# Designing an antibody against an F5/8 type C domain

The target was an F5/8 type C domain from a Bacillaceae protein. The site was a patch of loops and neighboring strands, and the binder was an antibody Fv.

Target sequence: MGPATVDEDFESGTKGAYSAGNVSLSSGSWYFDNALLGNLSSDKKNGIQSARVRSYGTLTMKFDVNGAKSVQVSHANFGTDTGASWQLQMSTNGGTSWTNVGSSNTSGSALAVKTFTLNLTSPVRFRIVVSGTSGKRLNFDDILISN

Starting heavy and light chains: VH: EVQLVQSGAEVKKPGASVKVSCKASGYTFTVDSMYWVRQAPGQGLEWIGEIYPGEGETNFNEKFKSRATLTVDTSTSTAYLELSSLRSEDTAVYYCARGVAGDYWGQGTLVTVSS VL: DIQMTQSPSSLSASVGDRVTITCKASQNINKNLAWFQQKPGKAPKGLIRSASTLLSGVPSRFSGSGSGTDFTLTISSLQPEDFATYYCQQYYSIPLTFGQGTKVEIK

Predicted starting complex, target first:
């Protein structure tokens, strides 16, 4: 049967602290490291909350999809933060090792969509790795994976 | 099962301060923000500010920023609004509400400021 | 500040009528909009979040729609207990702001 589509809006879970842990979301389990589900007005979001990730944090799928042609990520700086950047990575071996998808990205003050075009036909999973100035935060929302 | 229970009515003179409490139960206090709103008699709703109890982060309506203080006590699951330098136009019912979308509300605390 | 403008400011309707209330934001707020019901002397009660998500315990005759700047609350078949003032609220940016309210009166 054909591959699954991910449409993760981060609305169906809770995580109130940056300490690492798994969160059960509508698409599956995600590992939040130095990250939480932010629901302040300063969290940029479409809905009541989004993933807030501090520099050197990660947001990792704990499940595979069967192939991927497109990944879309909505992203913004938390509040008035500047100086963080982010990298999409993929794993084709169940999260044992990771490779970059495209270049590093910076974010603006409002949610914007970044699209990654792919041609993957085998099981794959993705993560977002945040870096840049220590203590700076990014918001991520509406992660869509299409095949 | 989510409940927000506020402290009782207050009568204050101009220039005084007031501290309103909001005790939360029925959910994990640290995973949701809480905001404070007031409603003057016969008027609409005015947002004062918010606090994220898990990390202590706050945001304020600039109108109140110099006079309002938001705190929490996570051991008692209680949020507090303190408003200083009270004026007669601060007479209102003060509410706490859970989350940015206000999905649960306290019963309200009437604060009357009169000379 | 984002201004929220509700329409109409008041309305009168009969039991069983379909009622619509609109809320217009002065700029894009995505779907970051909530609707509340407030009866005289009572705290507001949440109805809808994220423009269209019905809160727990809210009757299914209530629904919300819209995104961006134009939003609608609909009561599909008005009941006597729906007499109240209805508010929209944006939570896209600080300060959070409310519409001026729409008073619904039952004929």
């Amino acid at each position: 049967m054909g591959p699954a589509t991910v449409d993760e809006d981060f609305e169906s879970g809770t995580k109130g602290a940056y300490s690492a842990g798994n969160v059960s979301l509508s698409s599956g389990s995600w590992y939040f490291d130095n990250a939480l589900l932010g629901n302040l007005s300063s969290d940029k979001k479409n809905g009541i909350q989004s993933a807030r990730v501090r520099s050197y944090g990660t947001l990792t799928m704990k499940f595979d999809v069967n192939g991927a042609k497109s990944v879309q990520v909505s992203h913004a700086n938390f509040g008035t933060d500047t100086g963080a950047s982010w990298q999409l990575q993929m794993s084709t071996n169940g999260g044992t090792s990771w490779t970059n998808v495209g270049s590093s990205n910076t974010s603006g003050s409002a949610l914007a969509v970044k699209t990654f075009t792919l041609n993957l036909t085998s099981p794959v999973r993705f993560r977002i790795v945040v870096s840049g100035t220590s203590g700076k935060r990014l918001n991520f929302d509406d992660i869509l994976i299409s095949n | 099962e989510v409940q927000l229970v506020q402290s009782g009515a207050e009568v204050k003179k101009p220039g005084a301060s007031v501290k309103v409490s909001c005790k939360a139960s029925g959910y994990t206090f640290t995973v949701d923000s809480m905001y404070w709103v007031r409603q003057a008699p016969g008027q609409g709703l005015e947002w004062i500010g918010e606090i994220y109890p898990g990390e202590g982060e706050t945001n304020f309506n600039e109108k109140f920023k110099s006079r309002a203080t938001l705190t929490v006590d996570t051991s008692t699951s209680t949020a507090y609004l303190e408003l200083s330098s009270l004026r007669s136009e601060d007479t209102a019912v003060y509410y706490c509400a859970r989350g940015v979308a206000g999905d649960y509300w306290g019963q309200g605390t009437l604060v009357t400021v009169s000379s | 500040d984002i201004q929220m403008t509700q329409s109409p400011s008041s309305l009168s309707a009969s039991v069983g009528d379909r009622v619509t209330i609109t809320c217009k934001a002065s700029q894009n707020i995505n779907k970051n909009l909530a609707w509340f019901q407030q009866k005289p002397g009572k705290a507001p009660k949440g109805l809808i979040r994220s423009a269209s998500t019905l809160l727990s315990g809210v009757p299914s005759r209530f629904s919300g729609s819209g995104s961006g700047t134009d939003f609608t609350l609909t009561i599909s078949s008005l009941q006597p207990e729906d007499f109240a003032t209805y508010y929209c609220q944006q939570y896209y940016s600080i300060p959070l702001t409310f519409g001026q309210g729409t008073k619904v009166e039952i004929k």

Numbering runs sequentially along each chain rather than following an antibody scheme. All structures and binding effects described here came from prediction, not from experiment.

At the start, the heavy chain lay against target Asn39 to Ser42, while the light chain met target Lys45 to Ile48. Each trial was compared with the parent, the best design up to that point.

## Around target Ser41

The first trial changed heavy Glu50 to Ser in CDR-H2. The glutamate had rested against target Leu40 and Ser41, hydrogen bonding to both the backbone and side chain of Ser41. Predicted binding was sharply reduced. No reliable pose emerged, but serine was probably too short to make those bonds.

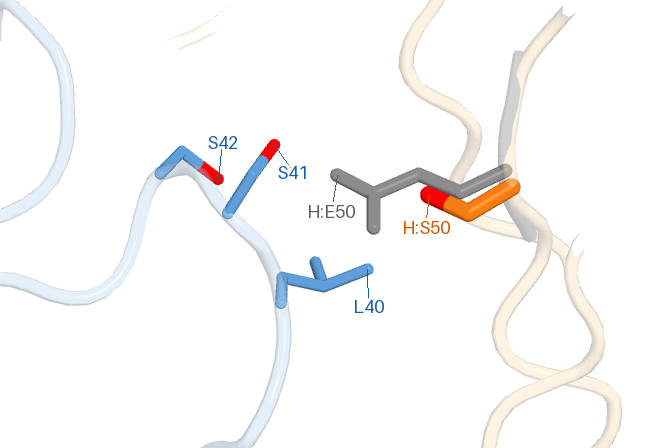
Heavy Glu50 to Ser, overlaid on the parent's pose near target Leu40, Ser41 and Ser42, with the old side chain gray, the new one orange and the target blue. Here and below, any dashes link polar atoms that lie close in one sampled model; the text follows the consensus of the predictions, so the two can differ.

The second trial changed light Tyr92 to Phe in CDR-L3, where the tyrosine had only grazed target Ser41 and Ala110. The calculation strongly disfavored it, and the complex could not be modelled confidently. Only a hydroxyl was removed, suggesting that polarity mattered here, although such faint contacts did not explain the size of the loss.

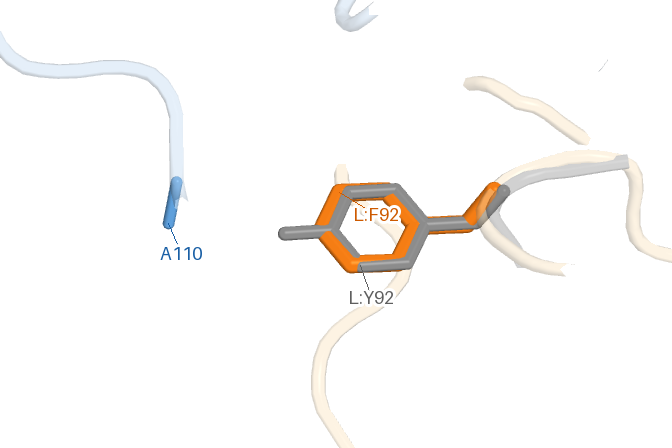
Light Tyr92 to Phe, overlaid on the parent's pose near target Ala110.

The third trial combined light Tyr92 to His with light Asn30 to Lys, at a CDR-L1 position that had leaned on target Asn46. The pair came out far behind in the prediction. With no dependable pose and two changes at once, the cause remained unclear.

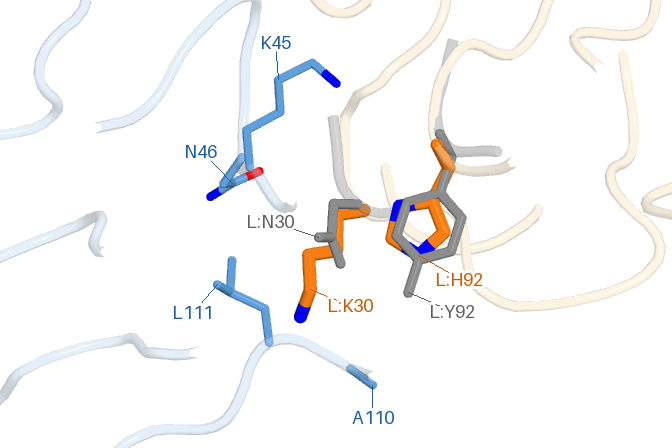
Light Asn30 to Lys and Tyr92 to His, with target Lys45, Asn46, Ala110 and Leu111.

## The heavy chain between target Thr14 and Leu40

The fourth trial changed heavy Val31 to Thr in CDR-H1. Valine had touched target Thr14 and made a backbone hydrogen bond to target Asn39. Predicted binding was improved, and this became the parent. Threonine kept both contacts and reached target Lys15. Heavy Ser33 and Tyr52 gained packing on target Asn39, though heavy Glu57 lost its salt bridge to target Arg137. Shedding some hydrophobic surface may have suited this polar edge.

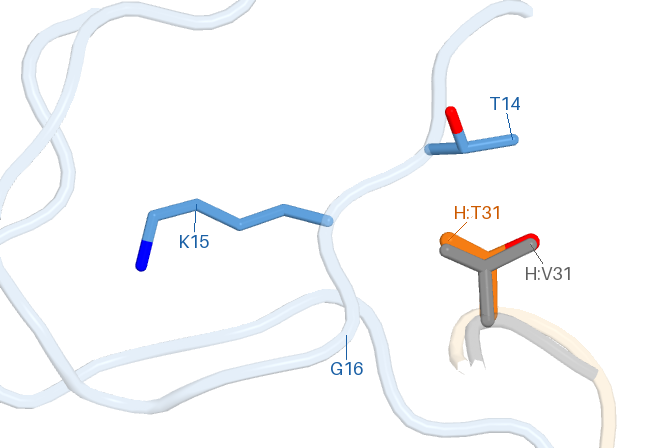
Heavy Val31 to Thr, with target Thr14, Lys15 and Gly16.

The fifth trial changed heavy Asp32 to His and heavy Gly54 to Thr. In the parent, these had brushed target Asn39 and Gly16, respectively. The pair was predicted to be highly deleterious and gave no trustworthy pose. Either larger side chain might have crowded the site.

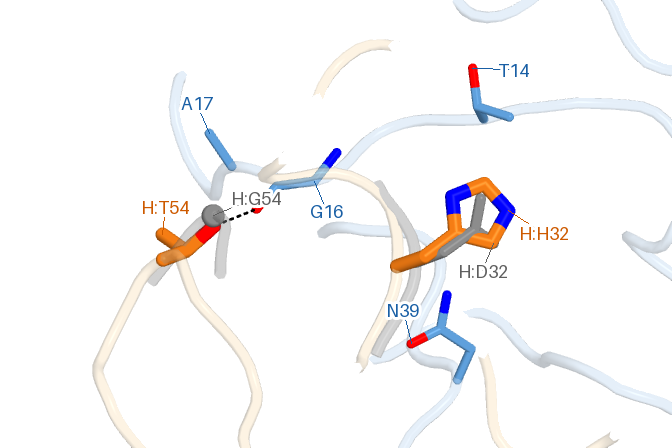
Heavy Asp32 to His and Gly54 to Thr, with target Thr14, Gly16, Ala17 and Asn39.

The sixth trial changed heavy Tyr52 to Glu in CDR-H2. Tyrosine had covered target Gly16, Leu36, Asn39 and Leu40 and hydrogen bonded to the target backbone at Lys15 and Leu37. The calculation favored the substitution, and it was carried forward. Glutamate stayed against Leu40 and formed a salt bridge with target Arg52, while heavy Glu57 switched from that arginine to target Arg137. Pairing each arginine with an acid apparently outweighed the lost ring contacts and the nearby negative charge of target Asp43.

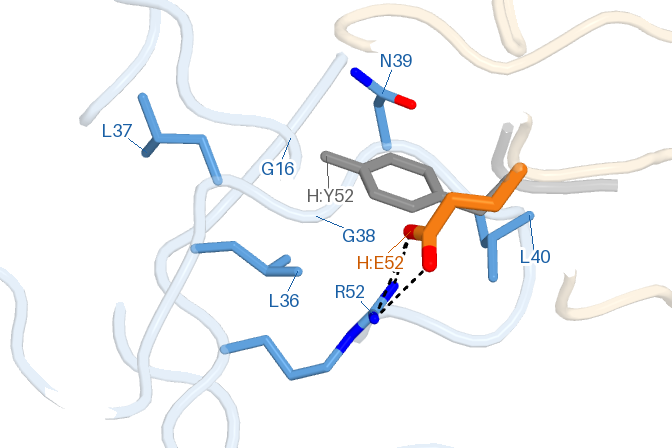
Heavy Tyr52 to Glu, with target Gly16, Leu36 through Leu40, and Arg52.

The seventh trial changed heavy Glu52 to Phe, replacing that partner of target Leu40 and Arg52. Predicted binding was greatly reduced. The ring met target Gly16, Leu36 and Leu40, but offered neither glutamate's charge nor tyrosine's hydroxyl. Hydrophobic contact alone seemed insufficient.

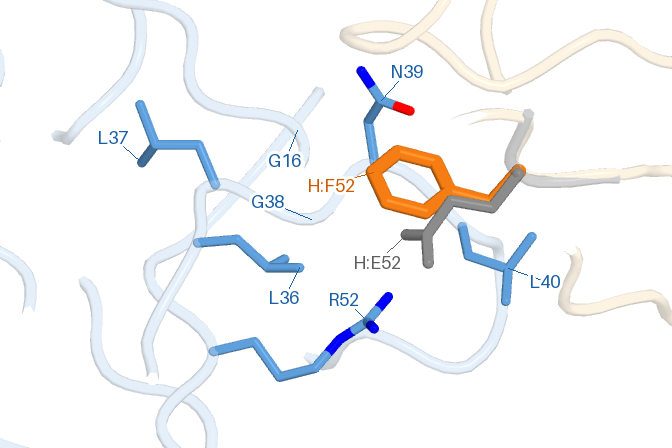
Heavy Glu52 to Phe, with target Gly16, Leu36 through Leu40, and Arg52.

The eighth trial changed heavy Thr31 to Ala, at the position still touching target Thr14 and Asn39. This was predicted to be neutral, and threonine stayed. Alanine preserved both the packing and the backbone hydrogen bond, so threonine's hydroxyl appeared dispensable.

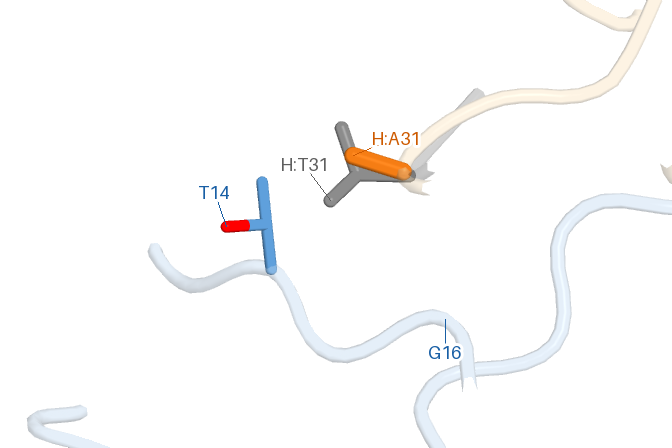
Heavy Thr31 to Ala, with target Thr14 and Gly16.

## The light chain from target Ser41 to Ile48

The ninth trial changed light Ser93 to Gly and light Leu96 to Ser in CDR-L3. Leucine had pressed against target Ser41, which serine had merely skimmed. The pair came out ahead in the prediction and became the parent. Both new residues made only faint contact with Ser41. Reduced bulk may have let the loop settle, but the contacts showed no clear reason, and neither substitution was tested alone.

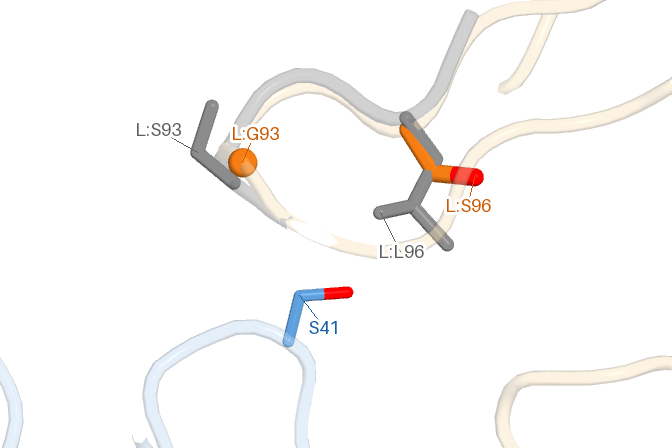
Light Ser93 to Gly and Leu96 to Ser, with target Ser41.

The tenth trial paired heavy Asp32 to Gln, at the fringe of target Asn39, with light Tyr91 to Asn. Tyrosine had packed against target Ile48 and made a backbone hydrogen bond to target Lys45. Predicted binding was essentially unchanged, and the parent was retained. Asparagine kept that bond and traded the Ile48 contact for packing and a hydrogen bond at target Ser41, perhaps an even exchange. Glutamine remained peripheral.

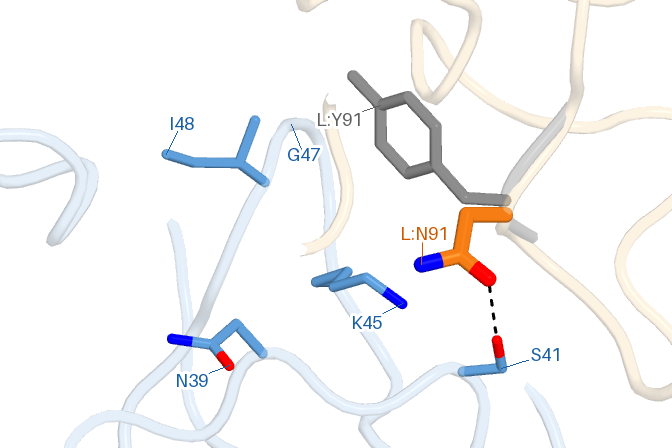
Light Tyr91 to Asn, with target Asn39, Ser41, Lys45, Gly47 and Ile48.

## CDR-H2 and the rim of the site

The eleventh trial changed heavy Gly54 to Arg and light Ser50 to Asn. Glycine had lain just within reach of target Gly16, and serine of target Glu11, Gly47 and Ile48. The calculation heavily disfavored the pair. Arginine met target Ala17, and asparagine hydrogen bonded to Glu11 and the Ile48 backbone, but heavy Ser33 lost hydrogen bonds to target Asn39. New rim contacts may have come at the center's expense.

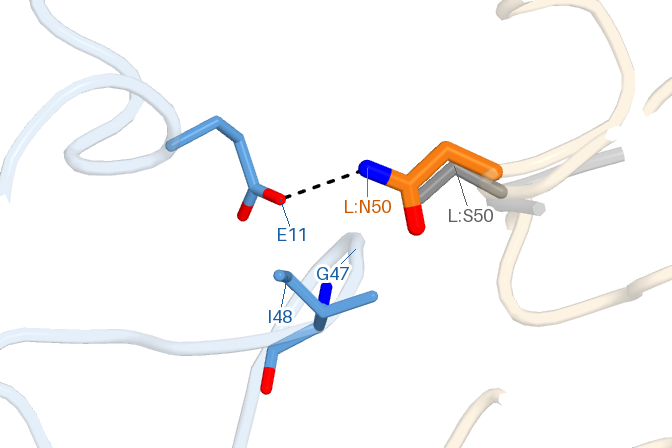
Light Ser50 to Asn, with target Glu11, Gly47 and Ile48.

The twelfth trial changed heavy Glu50 to Ala, removing the side chain that still contacted target Leu40 and hydrogen bonded to target Ser41. Predicted binding was reduced. Alanine scarcely reached Leu40, and a new bond from heavy Asn59 to the Ser41 backbone apparently could not compensate. As with serine, a short side chain seemed unable to do glutamate's job.

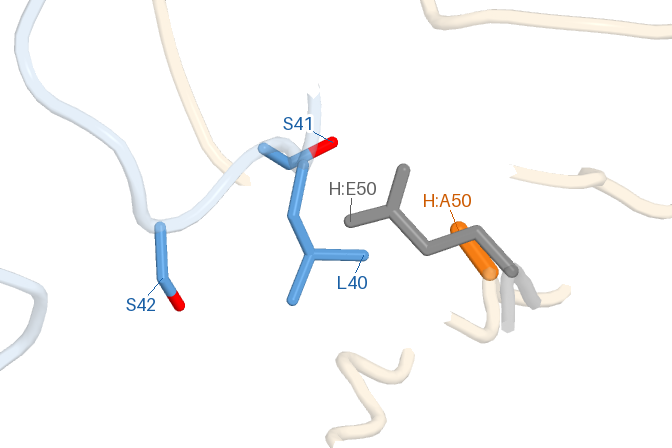
Heavy Glu50 to Ala, with target Leu40, Ser41 and Ser42.

The thirteenth trial changed heavy Thr30 to Glu, at the edge of target Gly16, and heavy Glu52 to Gly, at the contact with target Leu40 and Arg52. The variant fell far behind in the prediction. Heavy Glu30 stayed marginal, while glycine lost the salt bridge and most contact with Leu40. That loss was the likelier cause, though it was not isolated.

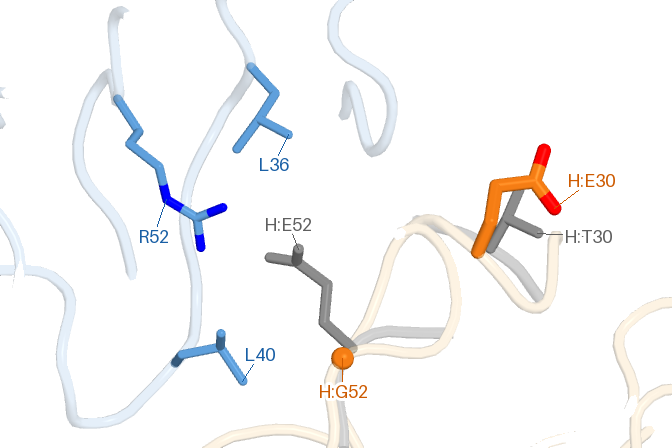
Heavy Thr30 to Glu and Glu52 to Gly, with target Leu36, Leu40 and Arg52.

The fourteenth trial combined heavy Glu55 to Gln with light Gly93 to Ala. Glutamate had touched target Ala17 and Tyr18 and bonded to the Tyr18 backbone, while glycine had grazed target Ser41. The pair was predicted to be neutral and was not kept. Glutamine bonded to the target Gly16 backbone instead and lay against target Tyr18 and Leu36, suggesting that charge was optional here. Alanine remained barely in contact.

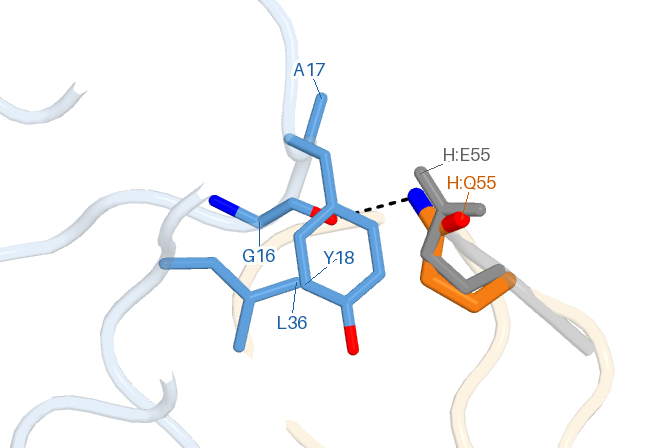
Heavy Glu55 to Gln, with target Gly16, Ala17, Tyr18 and Leu36.

The fifteenth trial changed heavy Asp32 to Ser and light Tyr92 to Asn. Aspartate had lightly touched target Asn39, and tyrosine target Ser41 and Ala110. The pair was predicted to be beneficial and was kept. Both new residues stayed peripheral, but light Asn32 and Tyr91 gained packing on target Lys45, and light Arg49 formed a salt bridge with target Glu11. The light chain may have seated better, although similar gains had accompanied the neutral tenth trial, and neither substitution could be credited alone.

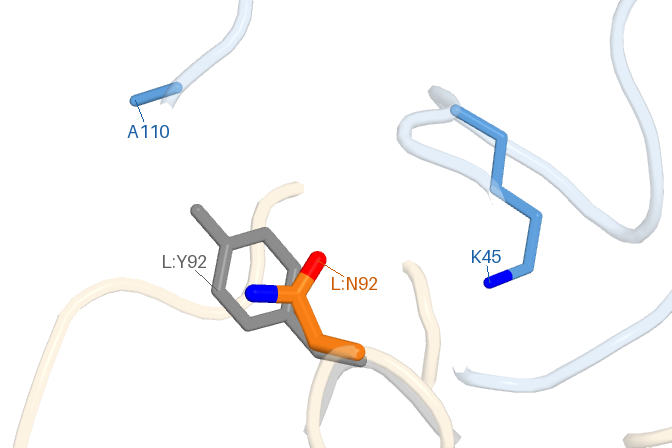
Light Tyr92 to Asn, with target Lys45 and Ala110.

## What the target wants

The best design carried heavy Thr31, Ser32 and Glu52 with light Asn92, Gly93 and Ser96. Its interface was modelled confidently, and it came out far ahead of the start in the prediction.

Final heavy and light chains: VH: EVQLVQSGAEVKKPGASVKVSCKASGYTFTTSSMYWVRQAPGQGLEWIGEIEPGEGETNFNEKFKSRATLTVDTSTSTAYLELSSLRSEDTAVYYCARGVAGDYWGQGTLVTVSS VL: DIQMTQSPSSLSASVGDRVTITCKASQNINKNLAWFQQKPGKAPKGLIRSASTLLSGVPSRFSGSGSGTDFTLTISSLQPEDFATYYCQQYNGIPSTFGQGTKVEIK

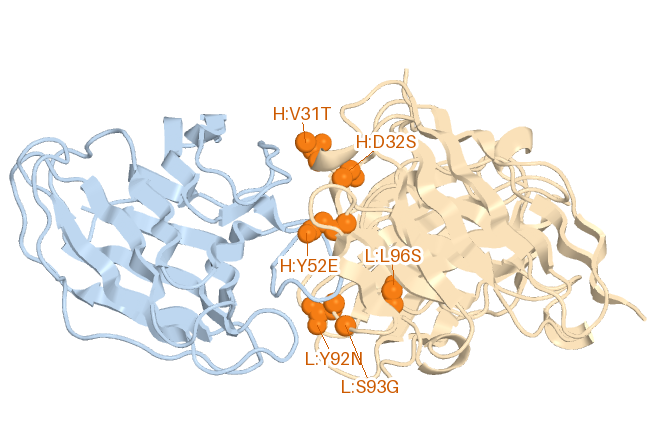
The final complex, with the target pale blue, the binder pale orange and the side chains that differ from the start as orange spheres.

The predictions favored glutamate at heavy 50, to hydrogen bond with target Ser41, and at heavy 52, to pair with target Arg52. Both also lay against target Leu40. Threonine or alanine served at heavy 31, and an amide appeared tolerable at heavy 55. In CDR-L3, the favored combinations had small or polar residues at light 92, 93 and 96.

Other modelled contacts were never tested by substitution: heavy Ser33 with target Asn39, heavy Glu57 with target Arg137, heavy Val100 with target Leu40 and Ile48, and light Lys31 and Asn32 with target Lys45 to Gly47.

The predictions argued against short side chains at heavy 50 and against phenylalanine at heavy 52 or light 92. Replacing heavy Gly54 also looked risky, although it was only tried alongside other substitutions.